Biochemist: A single tryptophan, set in a strand, stands out in our target, the UPF0235 protein DCY54_05825 from Chlamydiota. The binder is a nanobody, and both chains are numbered sequentially.

Target, possibly one domain of the protein: MTILVVKVTAQASHHSFVSWDQKMLRVRLKAAPEKGQANAALLIYLSRMLGIPRQAIEMTRGHTSRVKYLKIDGVSREALSERIEKSLSLESHQK

Starting nanobody: DVQLQASGGGSVQAGGSLRLSCVASQNLSIFNLVGWYRQVPGSQRERVALILNGKIRYAGSVEGRFTISRDNAKNSIYLQMNNLKPEDSAVYYCRAINREDYWGQGTQVTVSS

Modelled complex:
């Protein structure tokens, strides 16, 4: 079980990973049509980018905050960090 | 298929220096992330230094003592390690990422007091 702390900037033109400092993942999210959909969109996006099943990601804190606390099952903190680094590298290839 | 060959490890006394090298089998310039990681047996691997999209970051425990660099003409990634401490003893792995995630085979660094 690993805790991932994510800071979200909404109202972006597209979803993207912005930075990772080994403690906090900063992401941008596209505007969601409704308020409650932003959290679901975040979890779907992280699931896809990090290769983690959706049911293995649980938001435990920060539902109405820009800073989200996510419980990740089945992935160590170091493995998660390595996947985040890979995703950041791939974002620059997308132009 | 990319292969990374790490070298330059060895034994030194505390306060000494080593320079690690990692040679890529392909043009290094295609990789957006290059880095060095280390692992002590029984512990999880940790990031030491990386260059990601031109930006360099270090683990706090090595900042000011270690310097990562890359030489695209030689397809090489370097880690200059100064003022080595016994806690720097580990197997050091280089890493490079383009679309795929590549790791070197490791090189042992042993720092004795």
């Amino acid at each position: 079980m690993t805790i991932l702390v994510v800071k979200v900037t909404a109202q972006a033109s597209h979803h993207s990973f912005v930075s990772w400092d080994q403690k906090m993942l900063r992401v941008r999210l596209k505007a969601a049509p409704e308020k409650g959909q932003a959290n679901a969109a975040l979890l779907i996006y992280l699931s896809r980018m990090l290769g983690i099943p959706r049911q293995a990601i649980e938001m435990t804190r920060g539902h109405t905050s820009r800073v989200k606390y996510l419980k990740i099952d089945g992935v160590s903190r170091e493995a998660l960090s390595e996947r985040i680094e890979k995703s950041l590298s791939l974002e620059s290839h997308q132009k | 298929d990319v292969q990374l060959q790490a070298s330059g490890g060895g034994s030194v006394q505390a306060g000494g220096s080593l320079r690690l090298s990692c040679v890529a089998s392909q043009n290094l310039s295609i990789f957006n992330l290059v880095g060095w990681y280390r692992q002590v047996p029984g512990s999880q691997r940790e990031r030491v230094a990386l260059i990601l999209n031109g930006k360099i970051r270090y683990a706090g425990s090595v900042e000011g003592r270690f310097t990562i660099s890359r030489d695209n003409a030689k397809n090489s990634i370097y880690l200059q390690m100064n003022n080595l401490k016994p806690e720097d003893s580990a197997v050091y792995y280089c890493r490079a990422i383009n679309r795929e995630d590549y790791w070197g085979q490791g090189t042992q660094v042993t720092v004795s007091s």

Structural biologist: Every structure and binding effect here is computed, not measured. The starting nanobody, which has no reliable pose on the target, is our first template, the best design so far against which each mutant is compared.

Biochemist: What does Leu33Trp/Arg99Trp do in the nanobody's CDR1 and CDR3?

Structural biologist: Neither original residue has contacts we can trust. The pair is predicted to weaken binding. The mutant also lacks a dependable pose, so there is no structural explanation, and the template stays.

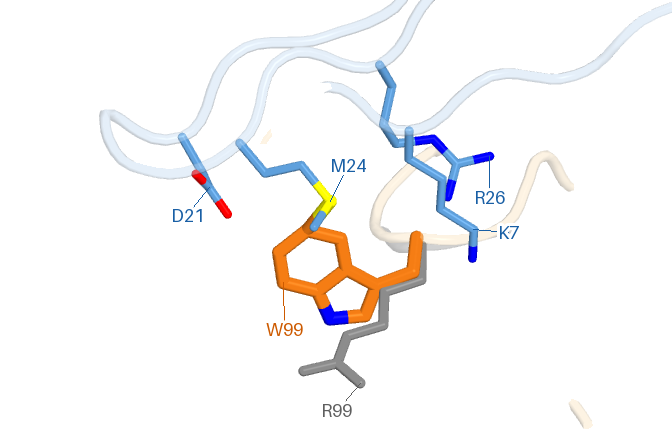
Arg99Trp near target Lys7, Asp21, Met24 and Arg26, with the old binder laid onto the new pose; old side chains are gray, new ones orange and target residues blue. Here and below, any dashes link polar atoms that lie close in one sampled model; the text counts only contacts that most of the models share.

Biochemist: And Arg57Gln/Asn98Gly, in CDR2 and CDR3?

Structural biologist: Again the old contacts are unknown. This mutant is predicted to stabilize the complex and becomes the template. A credible pose appears, with Gln57 hydrogen-bonding to the target's Gln22 and the backbone of its Trp20, while Gly98 grazes target Leu90 and His93. An amide may suit that strand and loop, and glycine may relieve crowding, but the credit can't be divided.

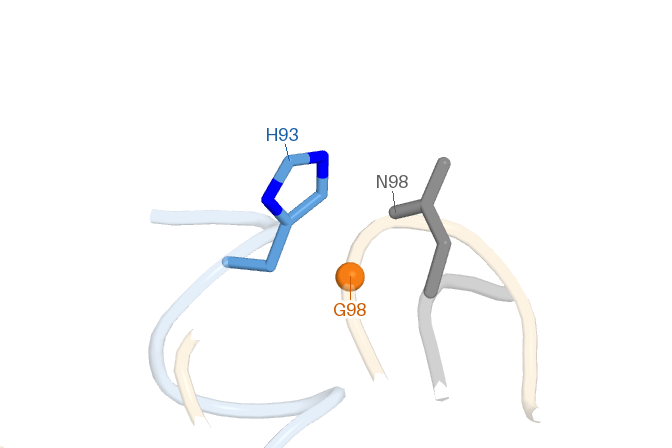
Asn98Gly beside target His93.

Biochemist: What about Leu33Tyr/Ile97Val?

Structural biologist: Leu33 in CDR1 rests against the target's helical Glu85, and Ile97 in CDR3 against its Lys86, Ser89 and Leu90. Binding is predicted to weaken, and the pose becomes uncertain. Tyrosine could be too bulky or valine too short to fit the helix.

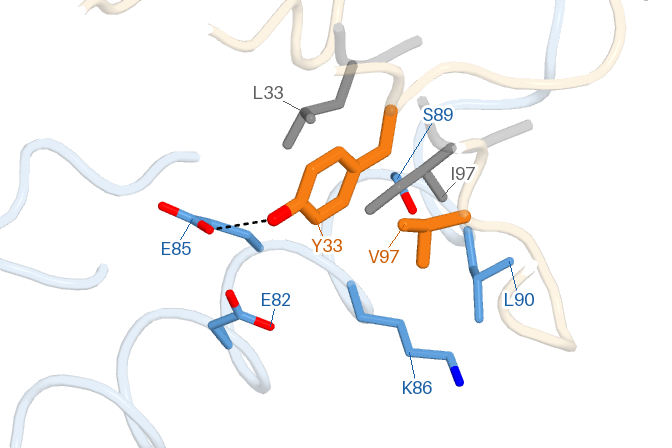
Ile97Val and Leu33Tyr with target Glu82, Glu85, Lys86, Ser89 and Leu90.

Biochemist: Suppose the acid moves along CDR3, with Gly98Asp/Asp101Val?

Structural biologist: Gly98 only brushes target Leu90 and His93, while Asp101 lies against target Lys86. Together the swaps are predicted to destabilize the complex greatly. No convincing pose remains. Plausibly the lysine misses a neighboring negative charge, or aspartate is unwelcome beside the leucine.

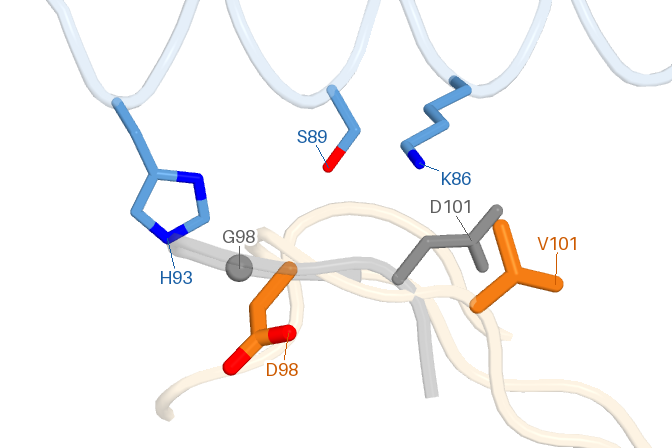
Gly98Asp and Asp101Val with target Lys86, Ser89 and His93.

Biochemist: How does Asn32Leu fare?

Structural biologist: Asn32, in CDR1, sits against target Ser89. This one swap is predicted to weaken binding sharply, leaving no trustworthy pose. Leucine is similar in size but its side chain cannot hydrogen-bond, which suggests that this spot favors the polar amide.

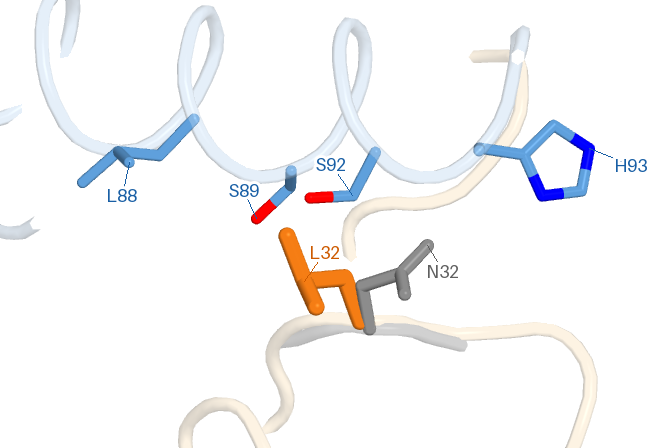
Asn32Leu, laid onto the template's pose, near target Leu88, Ser89, Ser92 and His93.

Biochemist: What happens with Leu50Pro in CDR2?

Structural biologist: Leu50 leans on target Glu85. Predicted binding is essentially unchanged, so the template stays. Proline scarcely reaches Glu85. Nanobody Gln44 loses its packing with target Glu78, Arg45 its salt bridge to Glu82, and Gln57 its bond to the Trp20 backbone. In exchange, nanobody Asn32 bonds to the Ser89 backbone, and Arg95 packs and forms a salt bridge with Glu82. The gains and losses seem to cancel.

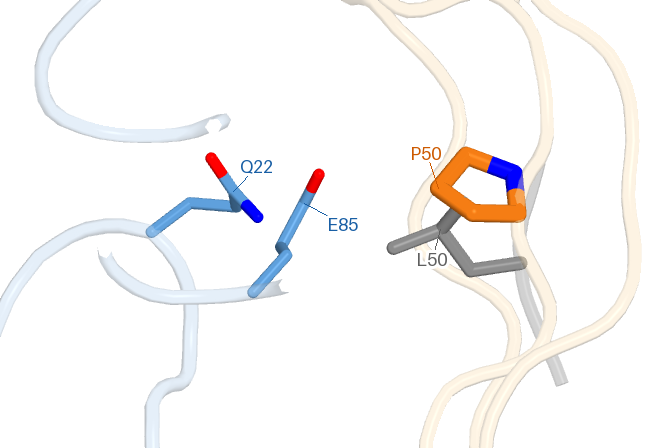
Leu50Pro with target Gln22 and Glu85.

Biochemist: And Leu33Asn by itself?

Structural biologist: That replaces the other leucine lying against target Glu85. It is predicted to destabilize the complex severely, and the binder can no longer be placed reliably. Glutamate has a nonpolar stalk below its charge, and leucine probably covers it better than a polar amide can.

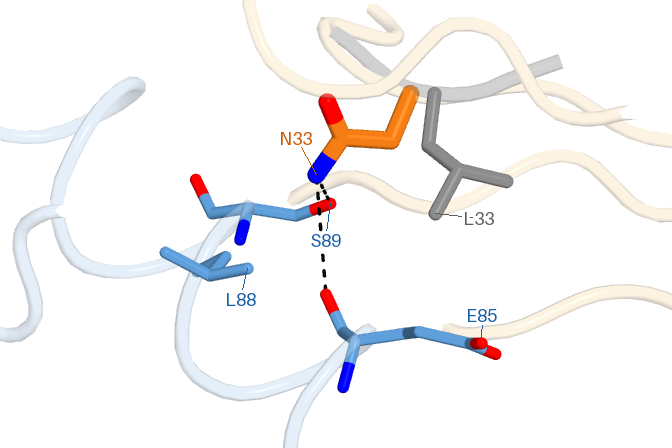
Leu33Asn with target Glu85, Leu88 and Ser89.

Biochemist: What of Leu52Ala/Ile97Leu?

Structural biologist: Leu52 in CDR2 meets target Leu88, and Ile97 spans target Lys86, Ser89 and Leu90. The pair is predicted to weaken binding greatly, with no settled pose. Alanine would shrink a hydrophobic contact, while leucine moves the side chain's branch point. Either could matter.

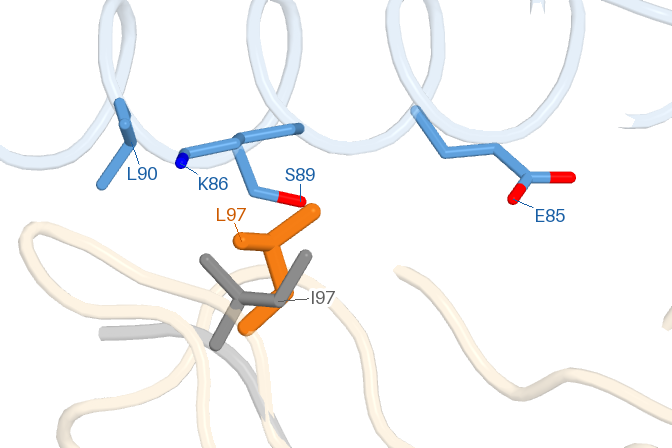
Ile97Leu, laid onto the template's pose, with target Glu85, Lys86, Ser89 and Leu90.

Biochemist: How about Gly54Glu/Asp101Ile?

Structural biologist: Gly54 in CDR2 has no consistent partner, and Asp101 adjoins target Lys86. The complex is predicted to be strongly destabilized, and its arrangement is unclear. Once more a hydrophobic residue replaces the acid by the lysine, though losing glycine's flexibility might also distort CDR2.

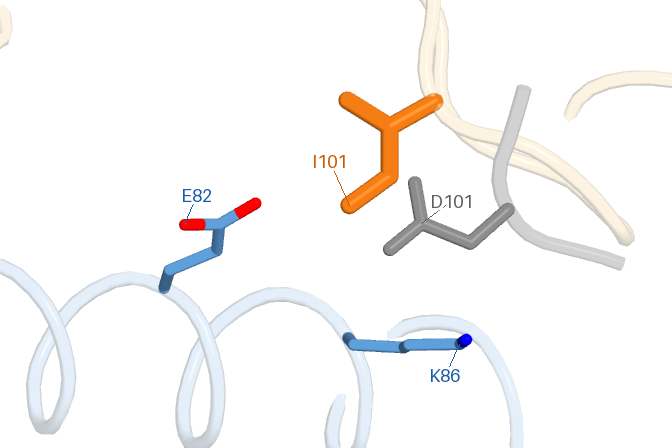
Asp101Ile with target Glu82 and Lys86.

Biochemist: And two glutamines in CDR2, Leu50Gln/Asn53Gln?

Structural biologist: Leu50 contacts target Glu85, while Asn53 just reaches target Ser92. These swaps are predicted to weaken binding substantially, and no pose is dependable. Since proline is tolerated at 50, lost leucine packing seems an incomplete explanation. Polarity there, or the longer chain at 53, may be responsible.

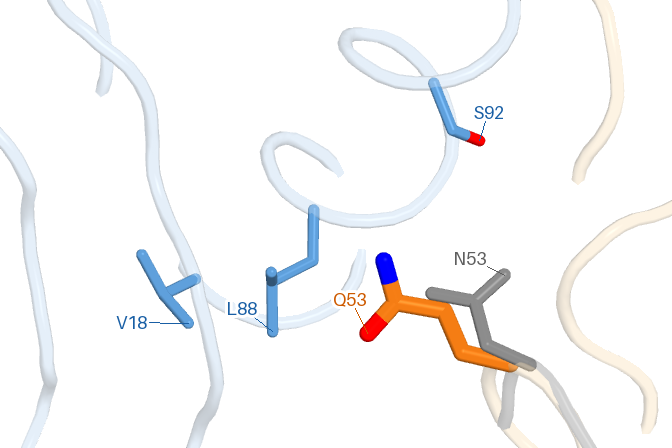
Asn53Gln with target Val18, Leu88 and Ser92.

Biochemist: What does Asp101Glu do?

Structural biologist: Asp101 touches target Lys86 without forming a salt bridge. The swap is predicted to strengthen binding, and this mutant becomes the template. Glu101 keeps the packing and adds that bridge, probably because an extra methylene brings its charge within reach. Nanobody Asn32 also gains hydrogen bonds to target Ser89, including its backbone, and framework Tyr37 settles against target Glu82.

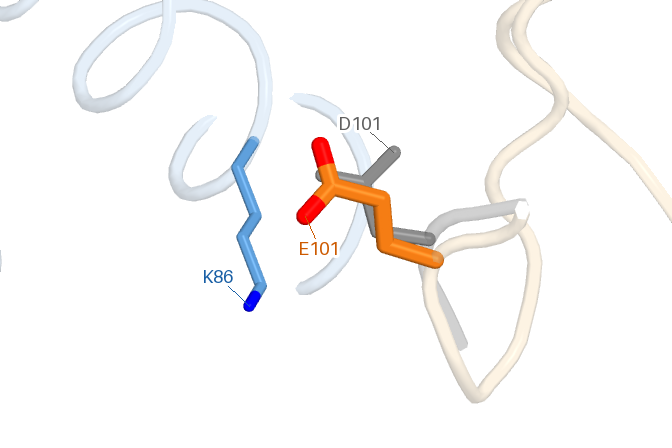
Asp101Glu beside target Lys86.

Biochemist: And Glu101Val on that template?

Structural biologist: Glu101 both packs and pairs its charge with target Lys86. Valine is predicted to destabilize the complex drastically, and the pose loses definition. This isolates position 101 and supports the inference that the lysine favors an acidic partner.

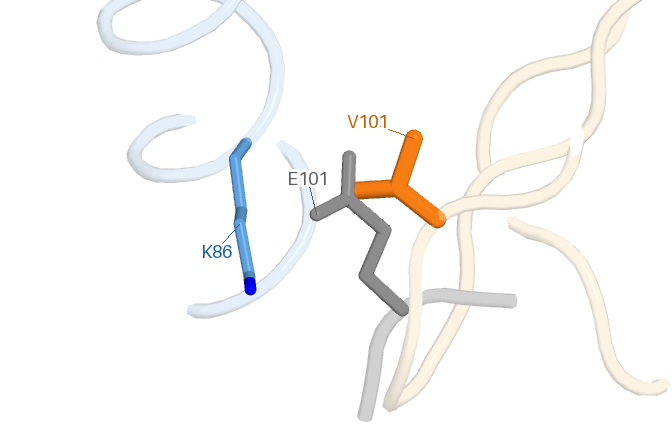
Glu101Val beside target Lys86.

Biochemist: What about Ile97Leu alone?

Structural biologist: Ile97 still lies across target Lys86, Ser89 and Leu90. The swap is predicted to weaken binding steeply, with no clear pose. The two residues are isomers, so shape is the likely issue: isoleucine branches right next to the backbone, leucine one carbon farther out.

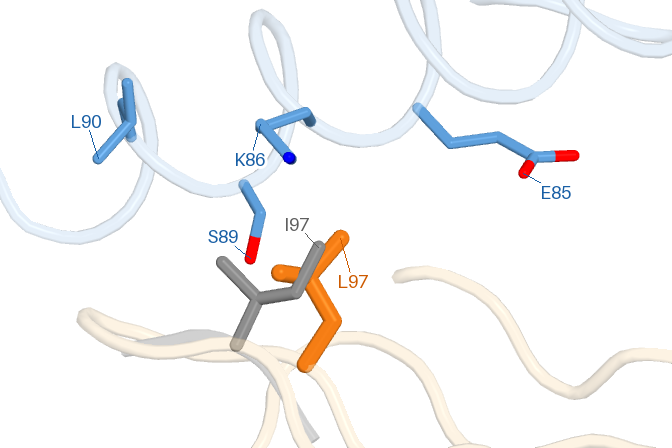
Ile97Leu with target Glu85, Lys86, Ser89 and Leu90.

Biochemist: How does Asn32Thr/Leu50Phe compare?

Structural biologist: Asn32 now packs against target Ser89 and hydrogen-bonds to it, its backbone and His93, while Leu50 rests on target Glu85. This mutant is predicted to destabilize the complex greatly and has no reliable pose. Threonine may be too short for asparagine's bonds, but the phenylalanine could equally be responsible.

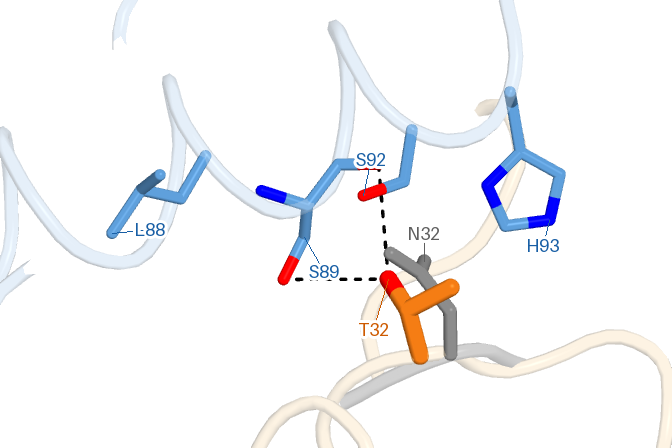
Asn32Thr with target Leu88, Ser89, Ser92 and His93.

Biochemist: Then Leu50Phe without the threonine?

Structural biologist: Only the leucine against target Glu85 changes. That alone is predicted to weaken binding considerably. Phe50 still packs against Glu85, but nanobody Tyr37 loses target Glu82, and Gln44 loses target Ser76. The larger ring may prop the framework away from the target. Threonine's share in the previous result remains unknown.

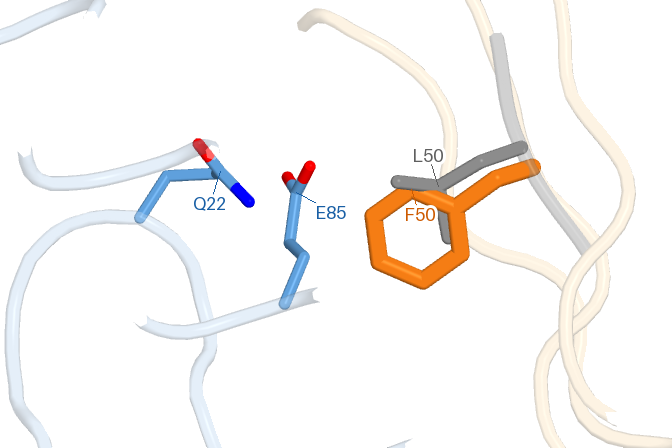
Leu50Phe with target Gln22 and Glu85.

Biochemist: What happens with Leu52Ile/Ile97Thr?

Structural biologist: Leu52 covers target Leu88 and Ser89, and Ile97 its usual Lys86, Ser89 and Leu90. The complex is predicted to be heavily destabilized, with the binder's position uncertain. Threonine keeps isoleucine's branching but is shorter and polar, which probably suits that patch poorly. The altered shape at 52 may contribute.

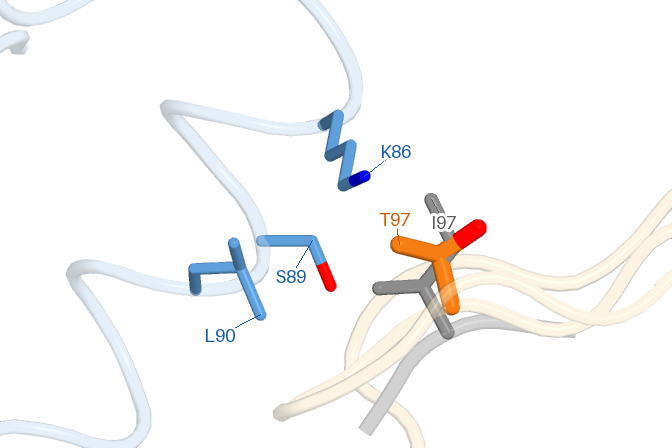
Ile97Thr, laid onto the template's pose, with target Lys86, Ser89 and Leu90.

Biochemist: And Leu33Ile/Leu52Ala?

Structural biologist: Leu33 lies on target Glu85 and Ser89, and Leu52 on target Leu88 and Ser89. Binding is predicted to weaken dramatically, and no firm pose emerges. Reshaping one leucine and trimming the other likely spoils their joint fit along the helix.

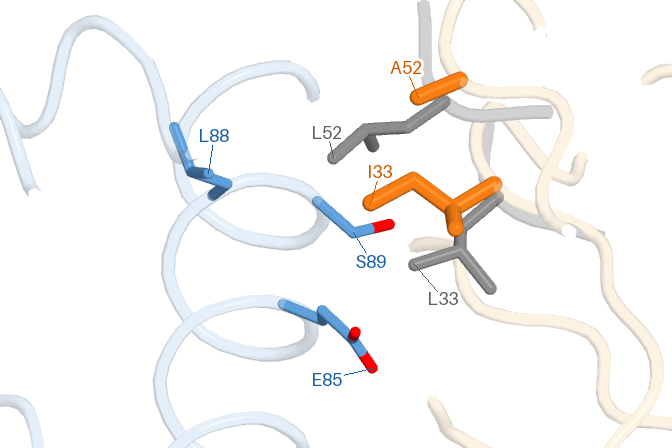
Leu33Ile and Leu52Ala, laid onto the template's pose, with target Glu85, Leu88 and Ser89.

Biochemist: What about Asn53Lys/Gly98Ala?

Structural biologist: Asn53 hydrogen-bonds to target Ser92 in this template, and Gly98 skims target Leu90 and His93. The pair is predicted to stabilize the complex and is carried forward. Lys53 lightly touches target Val18 and Leu88, and Ala98 target Ser89 and Leu90. Nanobody Asn32 loses a hydrogen bond to Ser89, though it keeps the backbone one, and Leu52 loses its Ser89 packing. These contacts don't explain the gain, and neither swap is tested alone.

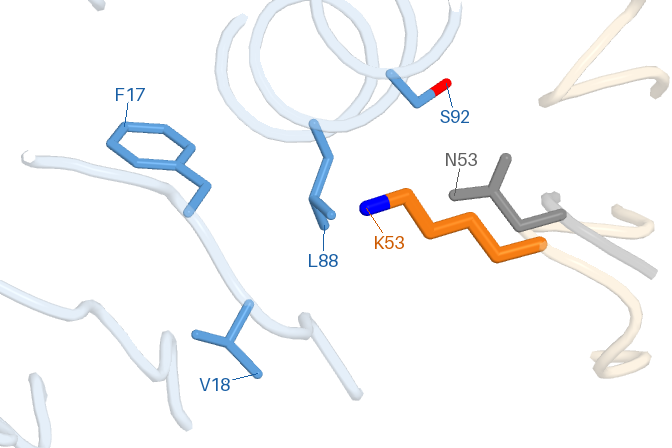
Asn53Lys with target Phe17, Val18, Leu88 and Ser92.

Biochemist: Which design comes out best overall?

Structural biologist: That one, carrying Asn53Lys/Arg57Gln/Asn98Ala/Asp101Glu relative to the start. It is predicted to bind far better than the starting nanobody, although confidence in its interface is only moderate.

Final nanobody: DVQLQASGGGSVQAGGSLRLSCVASQNLSIFNLVGWYRQVPGSQRERVALILKGKIQYAGSVEGRFTISRDNAKNSIYLQMNNLKPEDSAVYYCRAIAREEYWGQGTQVTVSS

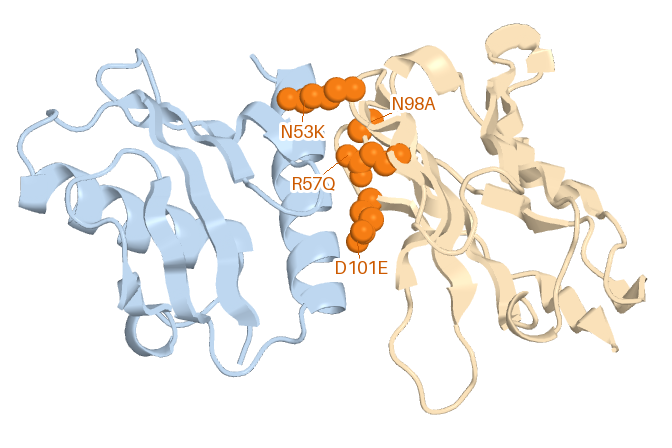
The whole final complex, with the target pale blue, the binder pale orange and side chains that differ from the start as orange spheres.

Biochemist: So what does this target want from a binder?

Structural biologist: The predictions favor complementary charge and closely fitted packing along its helical stretch from Glu82 to Leu90. Target Lys86 prefers an acid at nanobody position 101, with glutamate ahead of aspartate. Target Glu82 forms a salt bridge with nanobody Arg45 and packs against Tyr37, Arg95 and Trp103, while target Glu85 takes a salt bridge from Arg95 and a hydrogen bond from Tyr37. At the edges, nanobody Gln44 meets target Ser76 and Glu78, and Arg47 meets Gln22. None of those supporting nanobody residues is varied, so their importance is inferred from the model.

Elsewhere on the nanobody, the predictions favor isoleucine at 97 across Lys86, Ser89 and Leu90, leucine at 33 and a nonaromatic, nonpolar residue at 50 against Glu85, and asparagine at 32 for the Ser89 backbone. Glutamine at 57 for the Trp20 backbone and Gln22, leucine at 52, lysine at 53 and a small residue at 98 also look suitable, though their evidence comes only from paired swaps. The clearest things to avoid are valine at 101, leucine at 32, asparagine at 33, phenylalanine at 50 and even the seemingly conservative leucine at 97.